The target is a sigma factor from Bacillales, possibly one domain of it; sigma factors direct bacterial RNA polymerase to promoters. The site is mostly helical and chemically mixed. Greasy and aromatic residues (Phe19, Ile23, Phe48, Val52, Tyr53, Leu56, Phe90, Leu93) lie among polar and charged ones (Lys12, Ser16, Asp17, Gln20, His24, Gln49, Arg91). A binder has to cover the first group without stranding its own polar atoms, and find partners in the second.

Every structure and every ranking described here is a model's prediction, and none has been measured.

Target sequence: MNIKLGLVARAKAGDSDAFQMLIHQEKANLYKMAFVYTRNEDDALEVFQETVYKALISISTLKDDQYVTTWLTRVLINTSVQHRGSGLSFRGLV

The binder is a nanobody, a single antibody domain that usually makes contact through three loops, CDR1 to CDR3. Residues are numbered sequentially along the chain, not by an antibody scheme.

Starting binder sequence: EVQLVESGGGLVQAGESLRLSCAASGSASLIFVNGWYRQPPGKQREGVAAIILDLVTRYAESVKGRFAISKANAKNTVYLQMNSLRPEDTAVYYCKVLGRTNEYWGQGTQVTVSS

Folding the sequences together gives this model.
């Protein structure tokens, strides 16, 4: 049994409450990792925001729900590497 | 389809407060990001504040500590509390929402801050 798997299935179907609960479970680790890559609190928050948004629009492409944590981590790492260090950029408001 | 209705704008003196509201209605869709943008007279539209799933808030540096974004889920409404207003905050304020595939904008509400 895995409550996380149920959340993933619901999130993939467009359930925003499920997606929020899933991100809530992962946010401490995701933010910590973003800070490791950016070394800057404002940049880490921007990377986290971008990661959540990218995950929101692409979680339906996750092939195996069991790997959601690994998948989120990869989205965050890719976002961190591509981040340009503008902590005041509002492109990420979307 | 989502429809956005902004309200709460008006004319105020510097130092005063206003609360903007953005009510979403229409077809139920996933609204994951809510944001406020503003367009000052003769300038380009700029981001002001955003909230993602009640988890993360972002603010323009020029409004940090003075503005607060919040969301009332039961009313499907997003608020922008604007405190310590300055003449530089004068602009048309726009509500924006993002769903999974679409973005939607409100019509805008004028905020004018006189010195």
């Amino acid at each position: 049994m895995n409550i996380k798997l149920g959340l993933v299935a619901r999130a993939k179907a467009g359930d925003s409450d499920a997606f929020q609960m899933l991100i809530h479970q992962e946010k401490a680790n995701l933010y910590k990792m973003a800070f490791v890559y950016t070394r800057n609190e404002d940049d880490a928050l921007e990377v986290f925001q971008e990661t959540v948004y990218k995950a929101l629009i692409s979680i339906s492409t996750l092939k195996d729900d069991q790997y959601v944590t690994t998948w989120l981590t990869r989205v965050l790492i890719n976002t961190s590497v591509q981040h340009r260090g503008s902590g005041l950029s509002f492109r990420g408001l979307v | 389809e989502v429809q956005l209705v902004e309200s709460g704008g008006g004319l105020v003196q510097a130092g005063e407060s206003l609360r903007l509201s953005c009510a979403a209605s229409g077809s139920a869709s996933l609204i994951f990001v809510n944001g406020w943008y503003r367009q000052p007279p003769g300038k380009q539209r700029e981001g002001v504040a955003a909230i993602i799933l009640d988890l993360v808030t972002r603010y323009a540096e020029s409004v940090k500590g003075r503005f607060a974004i919040s969301k009332a889920n039961a009313k499907n409404t997003v608020y922008l509390q604007m405190n310590s207003l300055r003449p530089e905050d004068t602009a048309v304020y726009y509500c924006k929402v993002l769903g999974r595939t679409n973005e939607y904008w409100g019509q805008g509400t004028q905020v004018t801050v006189s010195s």

The model does not place this starting sequence on the target with any confidence, so its contacts cannot be read. It is the first parent sequence, and each variant is compared with the parent sequence of the moment.

## Variant 1: positions 55, 58 and 59

The changes, all in CDR2, are leucine 55 to glycine, arginine 58 to glycine and tyrosine 59 to asparagine. This variant ranks lower than the parent sequence, which is kept. Neither binder has a trustworthy placement, so contacts cannot explain the result. The changes do strip away a greasy side chain, a long charged one and an aromatic ring, which probably leaves CDR2 less to bind with.

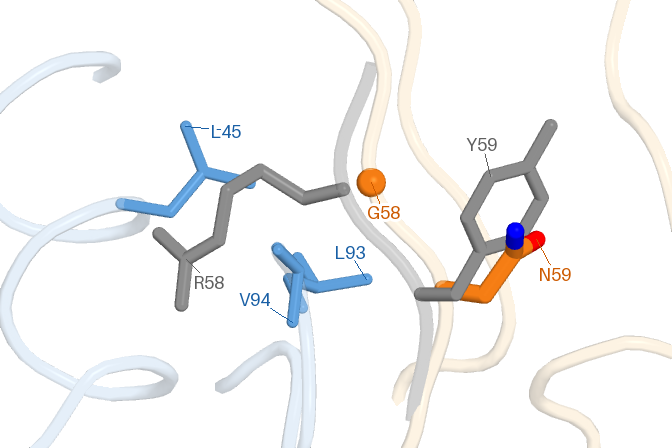
Arginine 58 to glycine and tyrosine 59 to asparagine, with the old binder laid onto the new pose near Leu45, Leu93 and Val94; old side chains are gray, new ones orange and target residues blue. Dashes in these pictures mark polar contacts in a single prediction; only those that persist from model to model count as bonds in the text.

## Variant 2: positions 28, 52, 55 and 56

Alanine 28 in CDR1 changes to threonine; in CDR2, isoleucine 52 changes to leucine, leucine 55 to phenylalanine and valine 56 to alanine. Computed binding goes up by a large margin, and this becomes the parent sequence.

There is now a pose to read. The binder's Phe55 nestles among the target's Gln20, Ile23, His24, Phe48 and Val52, while its backbone hydrogen-bonds to Gln49. Leu52 rests against Val52, Tyr53 and Phe90, and Ala56 fits against Gln49 and Phe90. Thr28 only grazes Ser16. A broad aromatic ring plausibly suits the largely greasy pocket around position 55, but the four changes arrive together and none can claim the gain.

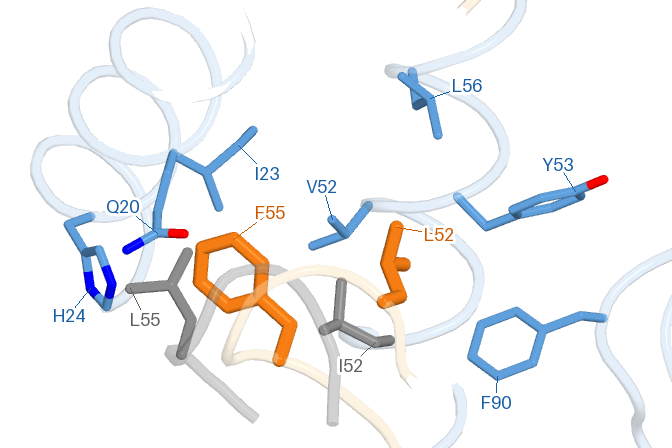
Leucine 55 to phenylalanine and isoleucine 52 to leucine, shown with Gln20, Ile23, His24, Val52, Tyr53, Leu56 and Phe90 of the target.

## Variant 3: positions 29, 52, 54 and 55

Here serine 29 changes to isoleucine, leucine 52 to methionine, aspartate 54 to phenylalanine and phenylalanine 55 to tyrosine. The variant ranks far worse, and the parent sequence stands.

In the parent, the backbone of Ser29 hydrogen-bonds with the target's Ser16, Asp54 hydrogen-bonds to Gln20 and His24, and Leu52 and Phe55 fill the greasy areas described above. With the changes, the model loses its confident placement, and none of these contacts can be relied on. One likely contributor is position 54, where phenylalanine cannot replace the hydrogen bonds of aspartate's side chain.

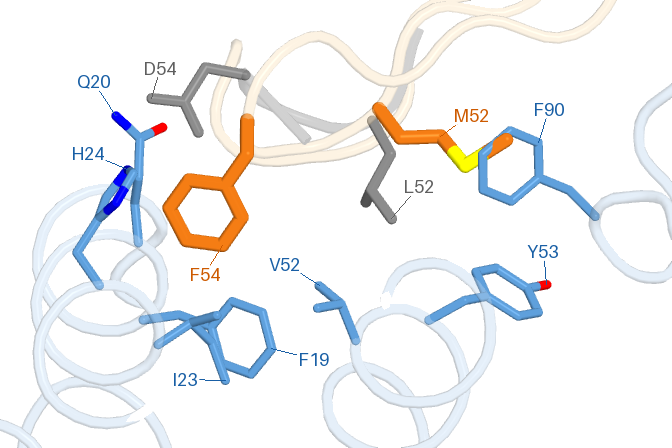
Aspartate 54 to phenylalanine and leucine 52 to methionine, with the variant laid onto the earlier design's pose beside Phe19, Gln20, Ile23, His24, Val52, Tyr53 and Phe90.

## Variant 4: positions 30, 31, 50 and 52

The changes are leucine 30 to glutamate and isoleucine 31 to leucine in CDR1, with alanine 50 to leucine and leucine 52 to glutamate in CDR2. Computed binding goes down steeply, so the parent sequence is unchanged.

Before the changes, Leu30 lies against Gly14, the backbone of Ile31 hydrogen-bonds to Ser16, Ala50 touches Phe90 and Leu93, and Leu52 covers Val52, Tyr53 and Phe90. Afterwards no dependable pose remains. A negative charge at position 52 would sit among mostly greasy target residues, a probable cost, though three other changes accompany it.

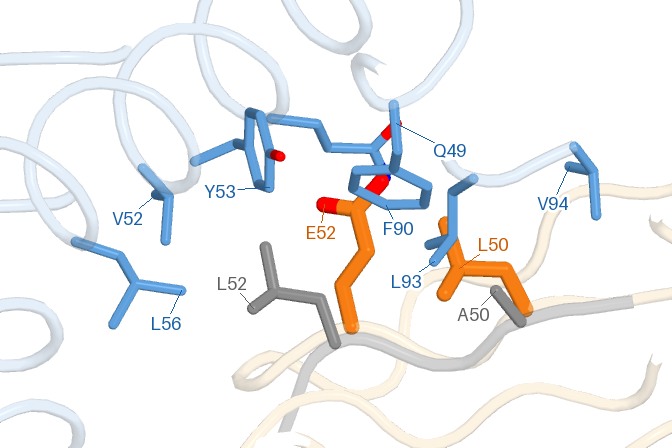
Leucine 52 to glutamate and alanine 50 to leucine, with the variant laid onto the earlier design's pose near Gln49, Val52, Tyr53, Leu56, Phe90, Leu93 and Val94.

## Variant 5: positions 56 and 100

Alanine 56 changes to glutamine in CDR2, and arginine 100 to asparagine in CDR3. This pair ranks far lower than the parent sequence, which carries on.

Ala56 is a small residue tucked against the target's Gln49 and Phe90. The side chain of Arg100 hydrogen-bonds to the backbone of Ala11, Lys12 and Leu56. The variant has no pose firm enough to show what replaces these contacts. Asparagine is polar too, but much shorter than arginine, and may not reach the same partners.

## Variant 6: positions 50, 52, 53 and 100

Three changes fall in CDR2: alanine 50 to isoleucine, leucine 52 to tryptophan and leucine 53 to threonine. The fourth, in CDR3, is arginine 100 to isoleucine. Computed binding goes down by a wide margin, and the parent sequence is retained.

The parent has Ala50 on Phe90 and Leu93, Leu52 on Val52, Tyr53 and Phe90, Leu53 on Phe19 and Gln20, and Arg100 bonded to three backbone sites. The variant's placement is too uncertain to compare. Isoleucine's side chain cannot hydrogen-bond, so the bonds made by Arg100 would go unreplaced, which probably contributes.

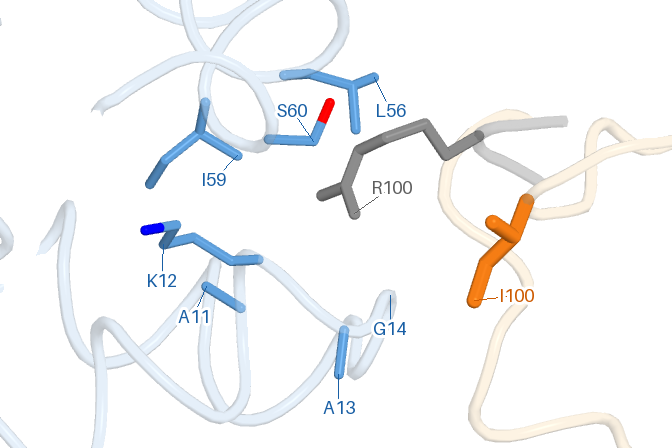
Arginine 100 to isoleucine, with the variant laid onto the earlier design's pose beside Ala11, Lys12, Ala13, Gly14, Leu56, Ile59 and Ser60.

## Variant 7: positions 32, 52 and 55

This variant takes phenylalanine 32 to tryptophan in CDR1, and leucine 52 to glycine and phenylalanine 55 to methionine in CDR2. It ranks far worse, leaving the parent sequence in place.

Phe32 in the parent sits over Gly14, Ser16, Phe19 and Leu56, while Leu52 and Phe55 cover their own greasy stretches of the target. After the changes the model cannot settle the binder on the site. Glycine has no side chain to cover Val52, Tyr53 and Phe90, a plausible part of the loss, but the three changes cannot be separated.

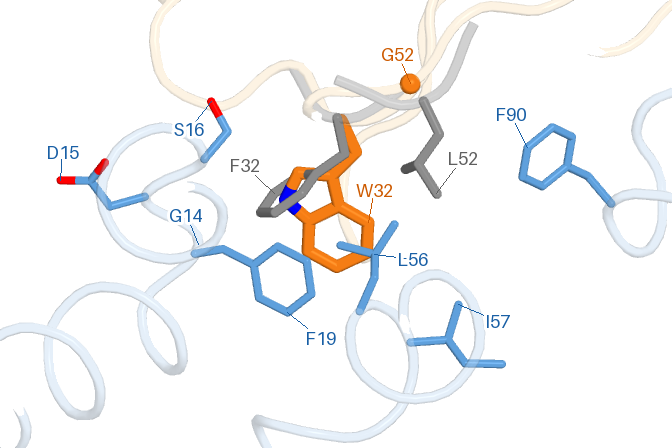
Phenylalanine 32 to tryptophan and leucine 52 to glycine, with the variant laid onto the earlier design's pose near Gly14, Asp15, Ser16, Phe19, Leu56, Ile57 and Phe90.

## Variant 8: positions 30, 32 and 58

In CDR1, leucine 30 changes to glycine and phenylalanine 32 to methionine; in CDR2, arginine 58 changes to asparagine. The variant ranks far higher and becomes the new parent sequence.

Met32 keeps all four neighbors of the old phenylalanine: Gly14, Ser16, Phe19 and Leu56. Gly30 only skims Gly14 and Ser16, where Leu30 had packed on Gly14. At position 58, arginine's salt bridge with Glu46 and hydrogen bond to Gln49 disappear; asparagine stays on Phe90, touches Arg91 and hydrogen-bonds to its backbone. Nearby, Val33 now meets Tyr53. Arg100 gains a hydrogen bond to Ser60 but loses those to the backbone of Ala11 and Leu56, and Asp54 loses its bond to Gln20. With contacts both won and lost, the tally does not explain so large a gain.

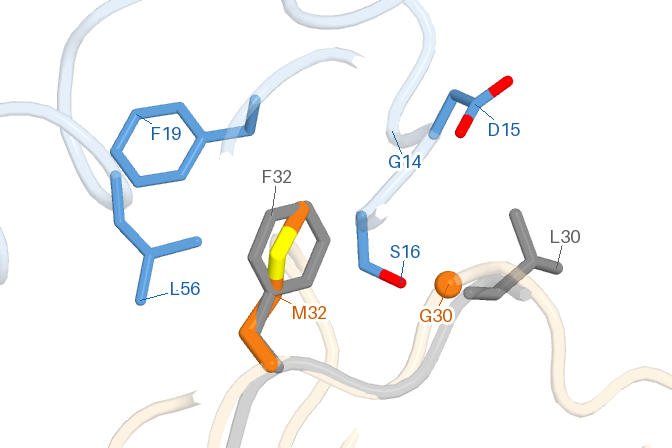
Phenylalanine 32 to methionine and leucine 30 to glycine, shown with Gly14, Asp15, Ser16, Phe19 and Leu56 of the target.

## Variant 9: positions 98 and 99

Both changes are in CDR3: leucine 98 to glutamine and glycine 99 to threonine. Computed binding goes up, plainly but less dramatically than in the previous variant, and the pair is carried forward in the parent sequence.

Leu98 had packed on the target's Leu93; Gln98 just brushes Tyr53 and Leu93. Position 99 has no steady contact with the target either before or after, and Asn58 no longer packs on Arg91. These contacts give no clear reason for the improvement.

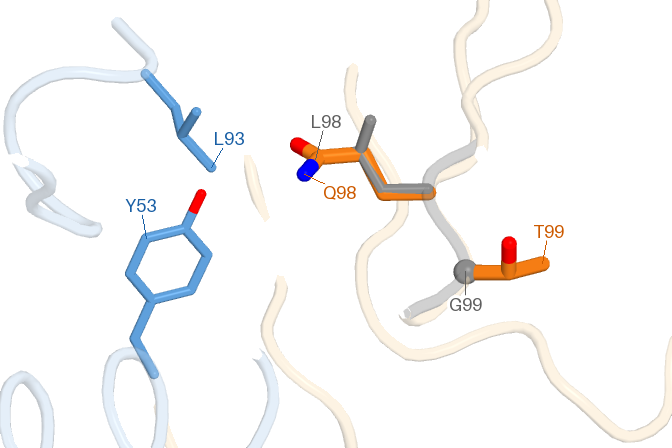
Leucine 98 to glutamine and glycine 99 to threonine, shown with Tyr53 and Leu93 of the target.

## Variant 10: positions 29, 50 and 55

The changes are serine 29 to methionine, alanine 50 to tryptophan and phenylalanine 55 to histidine. The result ranks far lower, and the parent sequence holds.

Ser29 is tied to Ser16 through its backbone, Ala50 lies on Phe90, and Phe55 occupies the pocket formed by Gln20, Ile23, His24, Phe48 and Val52. No reliable placement survives the changes. Tryptophan is far bulkier than alanine and may not fit against Phe90 without pushing the loop away.

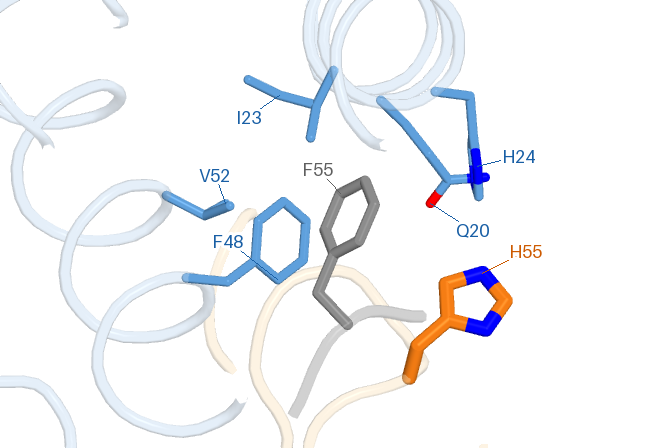
Phenylalanine 55 to histidine, with the variant laid onto the earlier design's pose beside Gln20, Ile23, His24, Phe48 and Val52.

## Variant 11: positions 52 and 58

Two CDR2 residues change: leucine 52 to isoleucine and asparagine 58 to aspartate. Computed binding goes down sharply, and the parent sequence is kept.

This time the contacts can be compared. Leu52 had covered Val52, Tyr53 and Phe90; Ile52 keeps Tyr53, gains Leu93 and loses the other two. Asn58 had packed on Phe90 and Val94 and hydrogen-bonded to the backbone of Arg91, whereas Asp58 lies against Leu88. Ala50 also leaves Phe90. Placing a charged aspartate against a greasy leucine is probably unfavorable, but the shift at position 52 may matter as much.

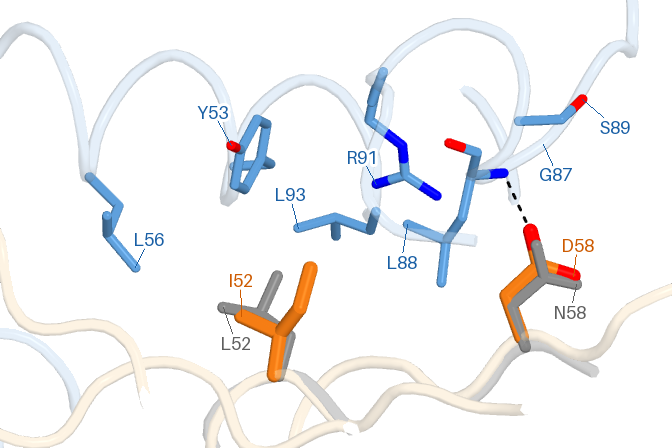
Leucine 52 to isoleucine and asparagine 58 to aspartate, shown with Tyr53, Leu56, Gly87, Leu88, Ser89, Arg91 and Leu93 of the target.

## Variant 12: positions 31, 54 and 55

Isoleucine 31 changes to leucine, aspartate 54 to serine and phenylalanine 55 to glycine. This combination ranks far worse than the parent sequence, which remains the reference.

In the parent, the backbone of Ile31 hydrogen-bonds to Ser16, Asp54 packs on Gln20 and His24 and hydrogen-bonds to His24, and Phe55 fills its pocket. The variant yields no credible pose. Glycine offers nothing to fill the space left by the phenylalanine ring, a likely contributor among the three changes.

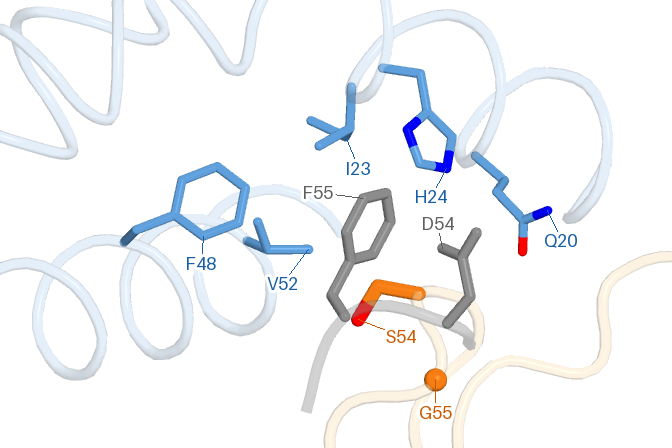
Phenylalanine 55 to glycine and aspartate 54 to serine, with the variant laid onto the earlier design's pose near Gln20, Ile23, His24, Phe48 and Val52.

## Variant 13: positions 55, 56, 59 and 100

Phenylalanine 55 and alanine 56 both change to isoleucine, while tyrosine 59 and arginine 100 both change to leucine. Computed binding goes down by a large amount, so nothing is carried forward.

Before the changes, Phe55 and Ala56 sit snugly in place, Tyr59 merely skirts Val94, and Arg100 hydrogen-bonds to the backbone of Lys12 and to Ser60. Those contacts cannot be traced in the variant, whose placement is unreliable. Leucine cannot make hydrogen bonds through its side chain, so losing Arg100 probably hurts, alongside whatever the other changes do.

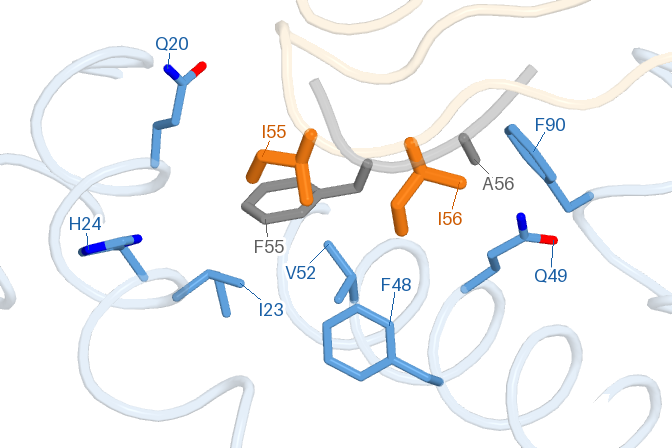
Phenylalanine 55 to isoleucine and alanine 56 to isoleucine, shown with Gln20, Ile23, His24, Phe48, Gln49, Val52 and Phe90 of the target.

## Variant 14: positions 54, 55, 58 and 98

The changes are aspartate 54 to threonine, phenylalanine 55 to leucine, asparagine 58 to arginine and glutamine 98 to glutamate. Positions 55 and 58 thus return to their starting residues. The variant ranks far lower, and the parent sequence stays.

The parent's Asp54 works with Gln20 and His24, Phe55 fills its pocket, Asn58 bonds to the backbone of Arg91, and Gln98 makes only marginal contact. None of this can be followed into the variant, which lacks a settled pose. Leucine is smaller than phenylalanine and has no ring, so it probably fills the pocket less well.

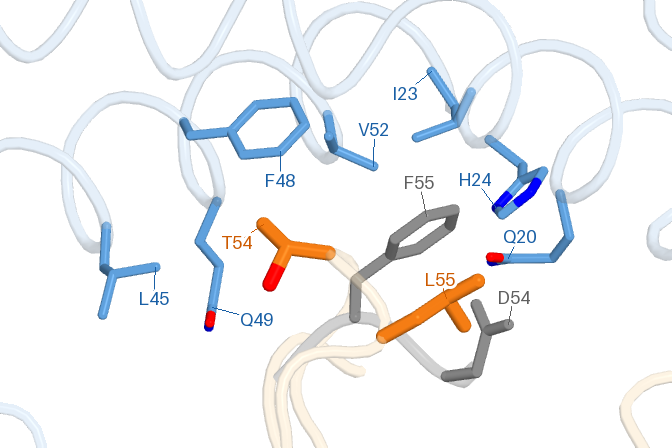
Phenylalanine 55 to leucine and aspartate 54 to threonine, shown with Gln20, Ile23, His24, Leu45, Phe48, Gln49 and Val52 of the target.

## Variant 15: positions 29, 50, 52 and 55

Serine 29 changes to alanine, alanine 50 to serine, leucine 52 to serine and phenylalanine 55 to tyrosine. Computed binding falls heavily, and the parent sequence is untouched.

The backbone bonds of Ser29 to Ser16, the contact of Ala50 with Phe90, and the packing of Leu52 and Phe55 all belong to a pose the model no longer supports. Serine at position 52 is small and polar, a poor match for Val52, Tyr53 and Phe90, and this may be one source of the loss.

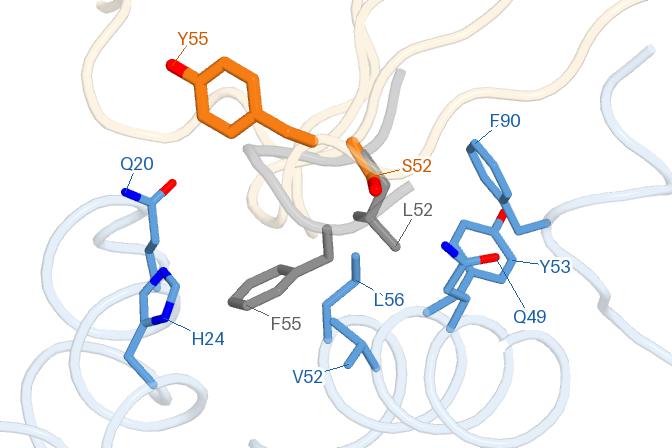
Phenylalanine 55 to tyrosine and leucine 52 to serine, with the variant laid onto the earlier design's pose near Gln20, His24, Gln49, Val52, Tyr53, Leu56 and Phe90.

## Variant 16: positions 30 and 55

There are two changes: glycine 30 to asparagine in CDR1 and phenylalanine 55 to serine in CDR2. The pair ranks far worse, and the parent sequence survives.

Gly30 has only slight contact with Gly14 and Ser16, whereas Phe55 touches five target residues and bonds to Gln49 through its backbone. The model finds no convincing placement for the variant. Replacing a large aromatic side chain with a small polar one is the likelier cause, though position 30 is not ruled out.

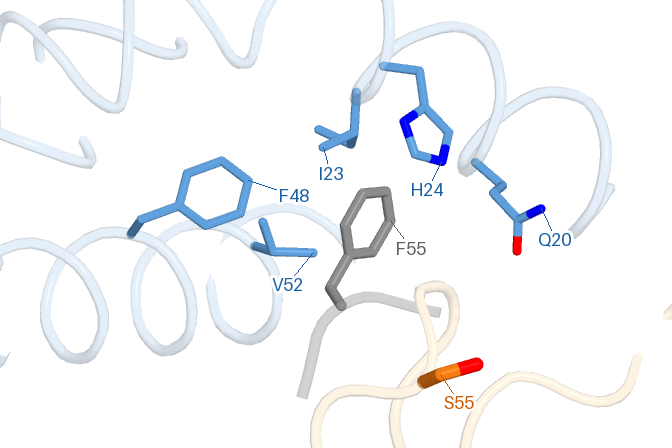
Phenylalanine 55 to serine, with the variant laid onto the earlier design's pose beside Gln20, Ile23, His24, Phe48 and Val52.

## Variant 17: positions 31, 50, 53 and 100

Isoleucine 31 changes to phenylalanine, alanine 50 to leucine, leucine 53 to methionine and arginine 100 to asparagine. Computed binding goes down greatly, and the parent sequence is retained.

Packing actually grows in places: Leu50 touches Leu93 as well as Phe90, and Met53 adds Ser16 to Phe19 and Gln20. The polar contacts mostly thin out. Phe31 loses the backbone bond to Ser16, and Asn100 packs on Leu56 without arginine's bonds to Lys12 and Ser60. Tyr37 and Asn58 lose their bonds to the backbone of Leu93 and Arg91, and Met32 leaves Phe19. Asp54 does gain a bond to Gln20. The added packing probably does not repay the lost hydrogen bonds.

## Variant 18: positions 29 and 53

Serine 29 changes to arginine in CDR1, and leucine 53 to serine in CDR2. The variant ranks far lower, so the parent sequence continues.

Arg29 forms a salt bridge with the target's Asp15 but also comes close to the like-charged Arg10. It keeps one backbone hydrogen bond to Ser16 and loses the backbone-to-backbone one. Ser53 holds on to Gln20 and gives up Phe19, Asp54 no longer packs on Gln20 or His24, and Arg100 gains contact with Ser60. The new salt bridge is probably offset in part by repulsion from Arg10, though the loss at position 53 could weigh as heavily.

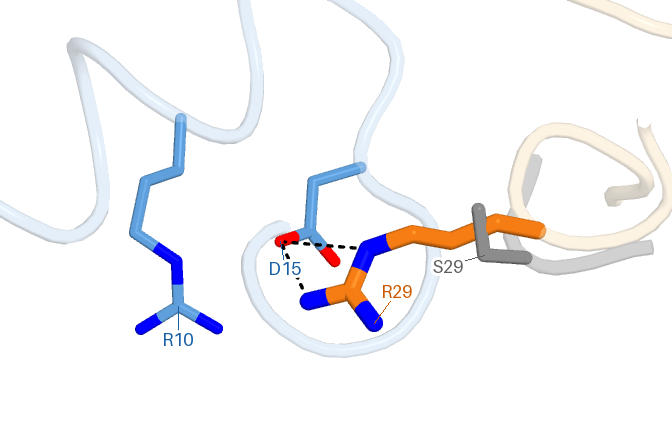
Serine 29 to arginine, shown with Arg10 and Asp15 of the target.

## Variant 19: positions 31, 54 and 56

The changes are isoleucine 31 to asparagine, aspartate 54 to threonine and alanine 56 to serine. Computed binding goes down by a large margin, and the parent sequence remains as it was.

Ile31 bonds to Ser16 through its backbone, Asp54 engages Gln20 and His24, and Ala56 packs on Gln49 and Phe90. The variant has no pose solid enough to show their fate. Threonine lacks aspartate's negative charge, which may weaken the pairing with His24, but the three changes cannot be told apart.

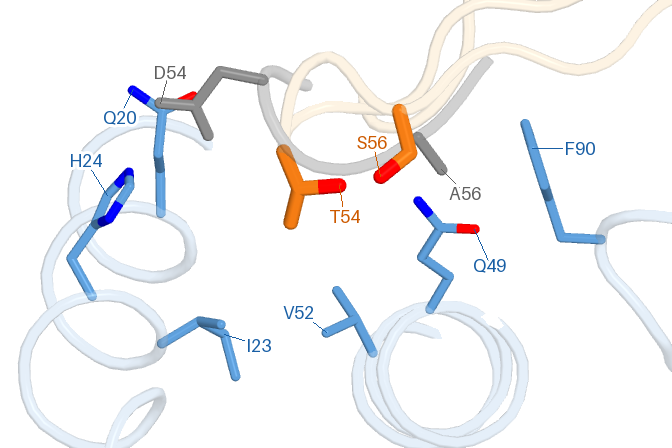
Aspartate 54 to threonine and alanine 56 to serine, with the variant laid onto the earlier design's pose near Gln20, Ile23, His24, Gln49, Val52 and Phe90.

## What this target wants from a binder

The best design overall is the parent sequence formed at variant 9. It ranks far better than the starting binder, and the model places it with confidence.

Final binder sequence: EVQLVESGGGLVQAGESLRLSCAASGSTSGIMVNGWYRQPPGKQREGVAAILLDFATNYAESVKGRFAISKANAKNTVYLQMNSLRPEDTAVYYCKVQTRTNEYWGQGTQVTVSS

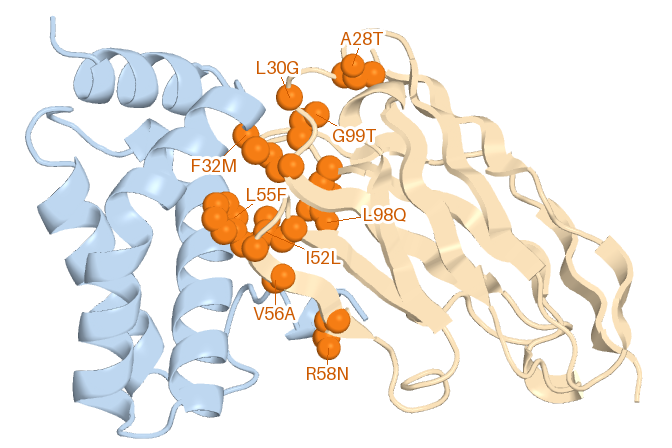
The whole final complex, with the target in pale blue, the binder in pale orange and the side chains that differ from the start as orange spheres.

CDR2 carries most of the predicted interface. The predictions favor phenylalanine at position 55, facing Gln20, Ile23, His24, Phe48 and Val52; every replacement tried there, tyrosine included, belongs to a variant that ranks far worse. Leucine suits position 52, against Val52, Tyr53 and Phe90, and position 53, against Phe19 and Gln20. Positions 50 and 56 favor alanine: larger residues and serine both appear only in losing combinations. Aspartate at 54 serves Gln20 and His24, and asparagine at 58 reaches the backbone of Arg91.

Around CDR2, arginine at position 100 is favored for its hydrogen bonds to the backbone of Lys12 and to Ser60; asparagine, isoleucine and leucine all accompany steep losses. In CDR1, methionine 32 covers Gly14, Ser16, Phe19 and Leu56, while residues 29 and 31 hold Ser16 through their backbones. Their side chains still deserve caution, since every change tried at either position comes with a large drop.

The predictions therefore advise against charged or small polar residues at 52, shrinking or replacing the ring at 55, and trading Arg100 for a shorter or greasy side chain. All of this keeps some doubt: no variant tests a single change alone, and the gains from variants 8 and 9 are not explained by their contacts.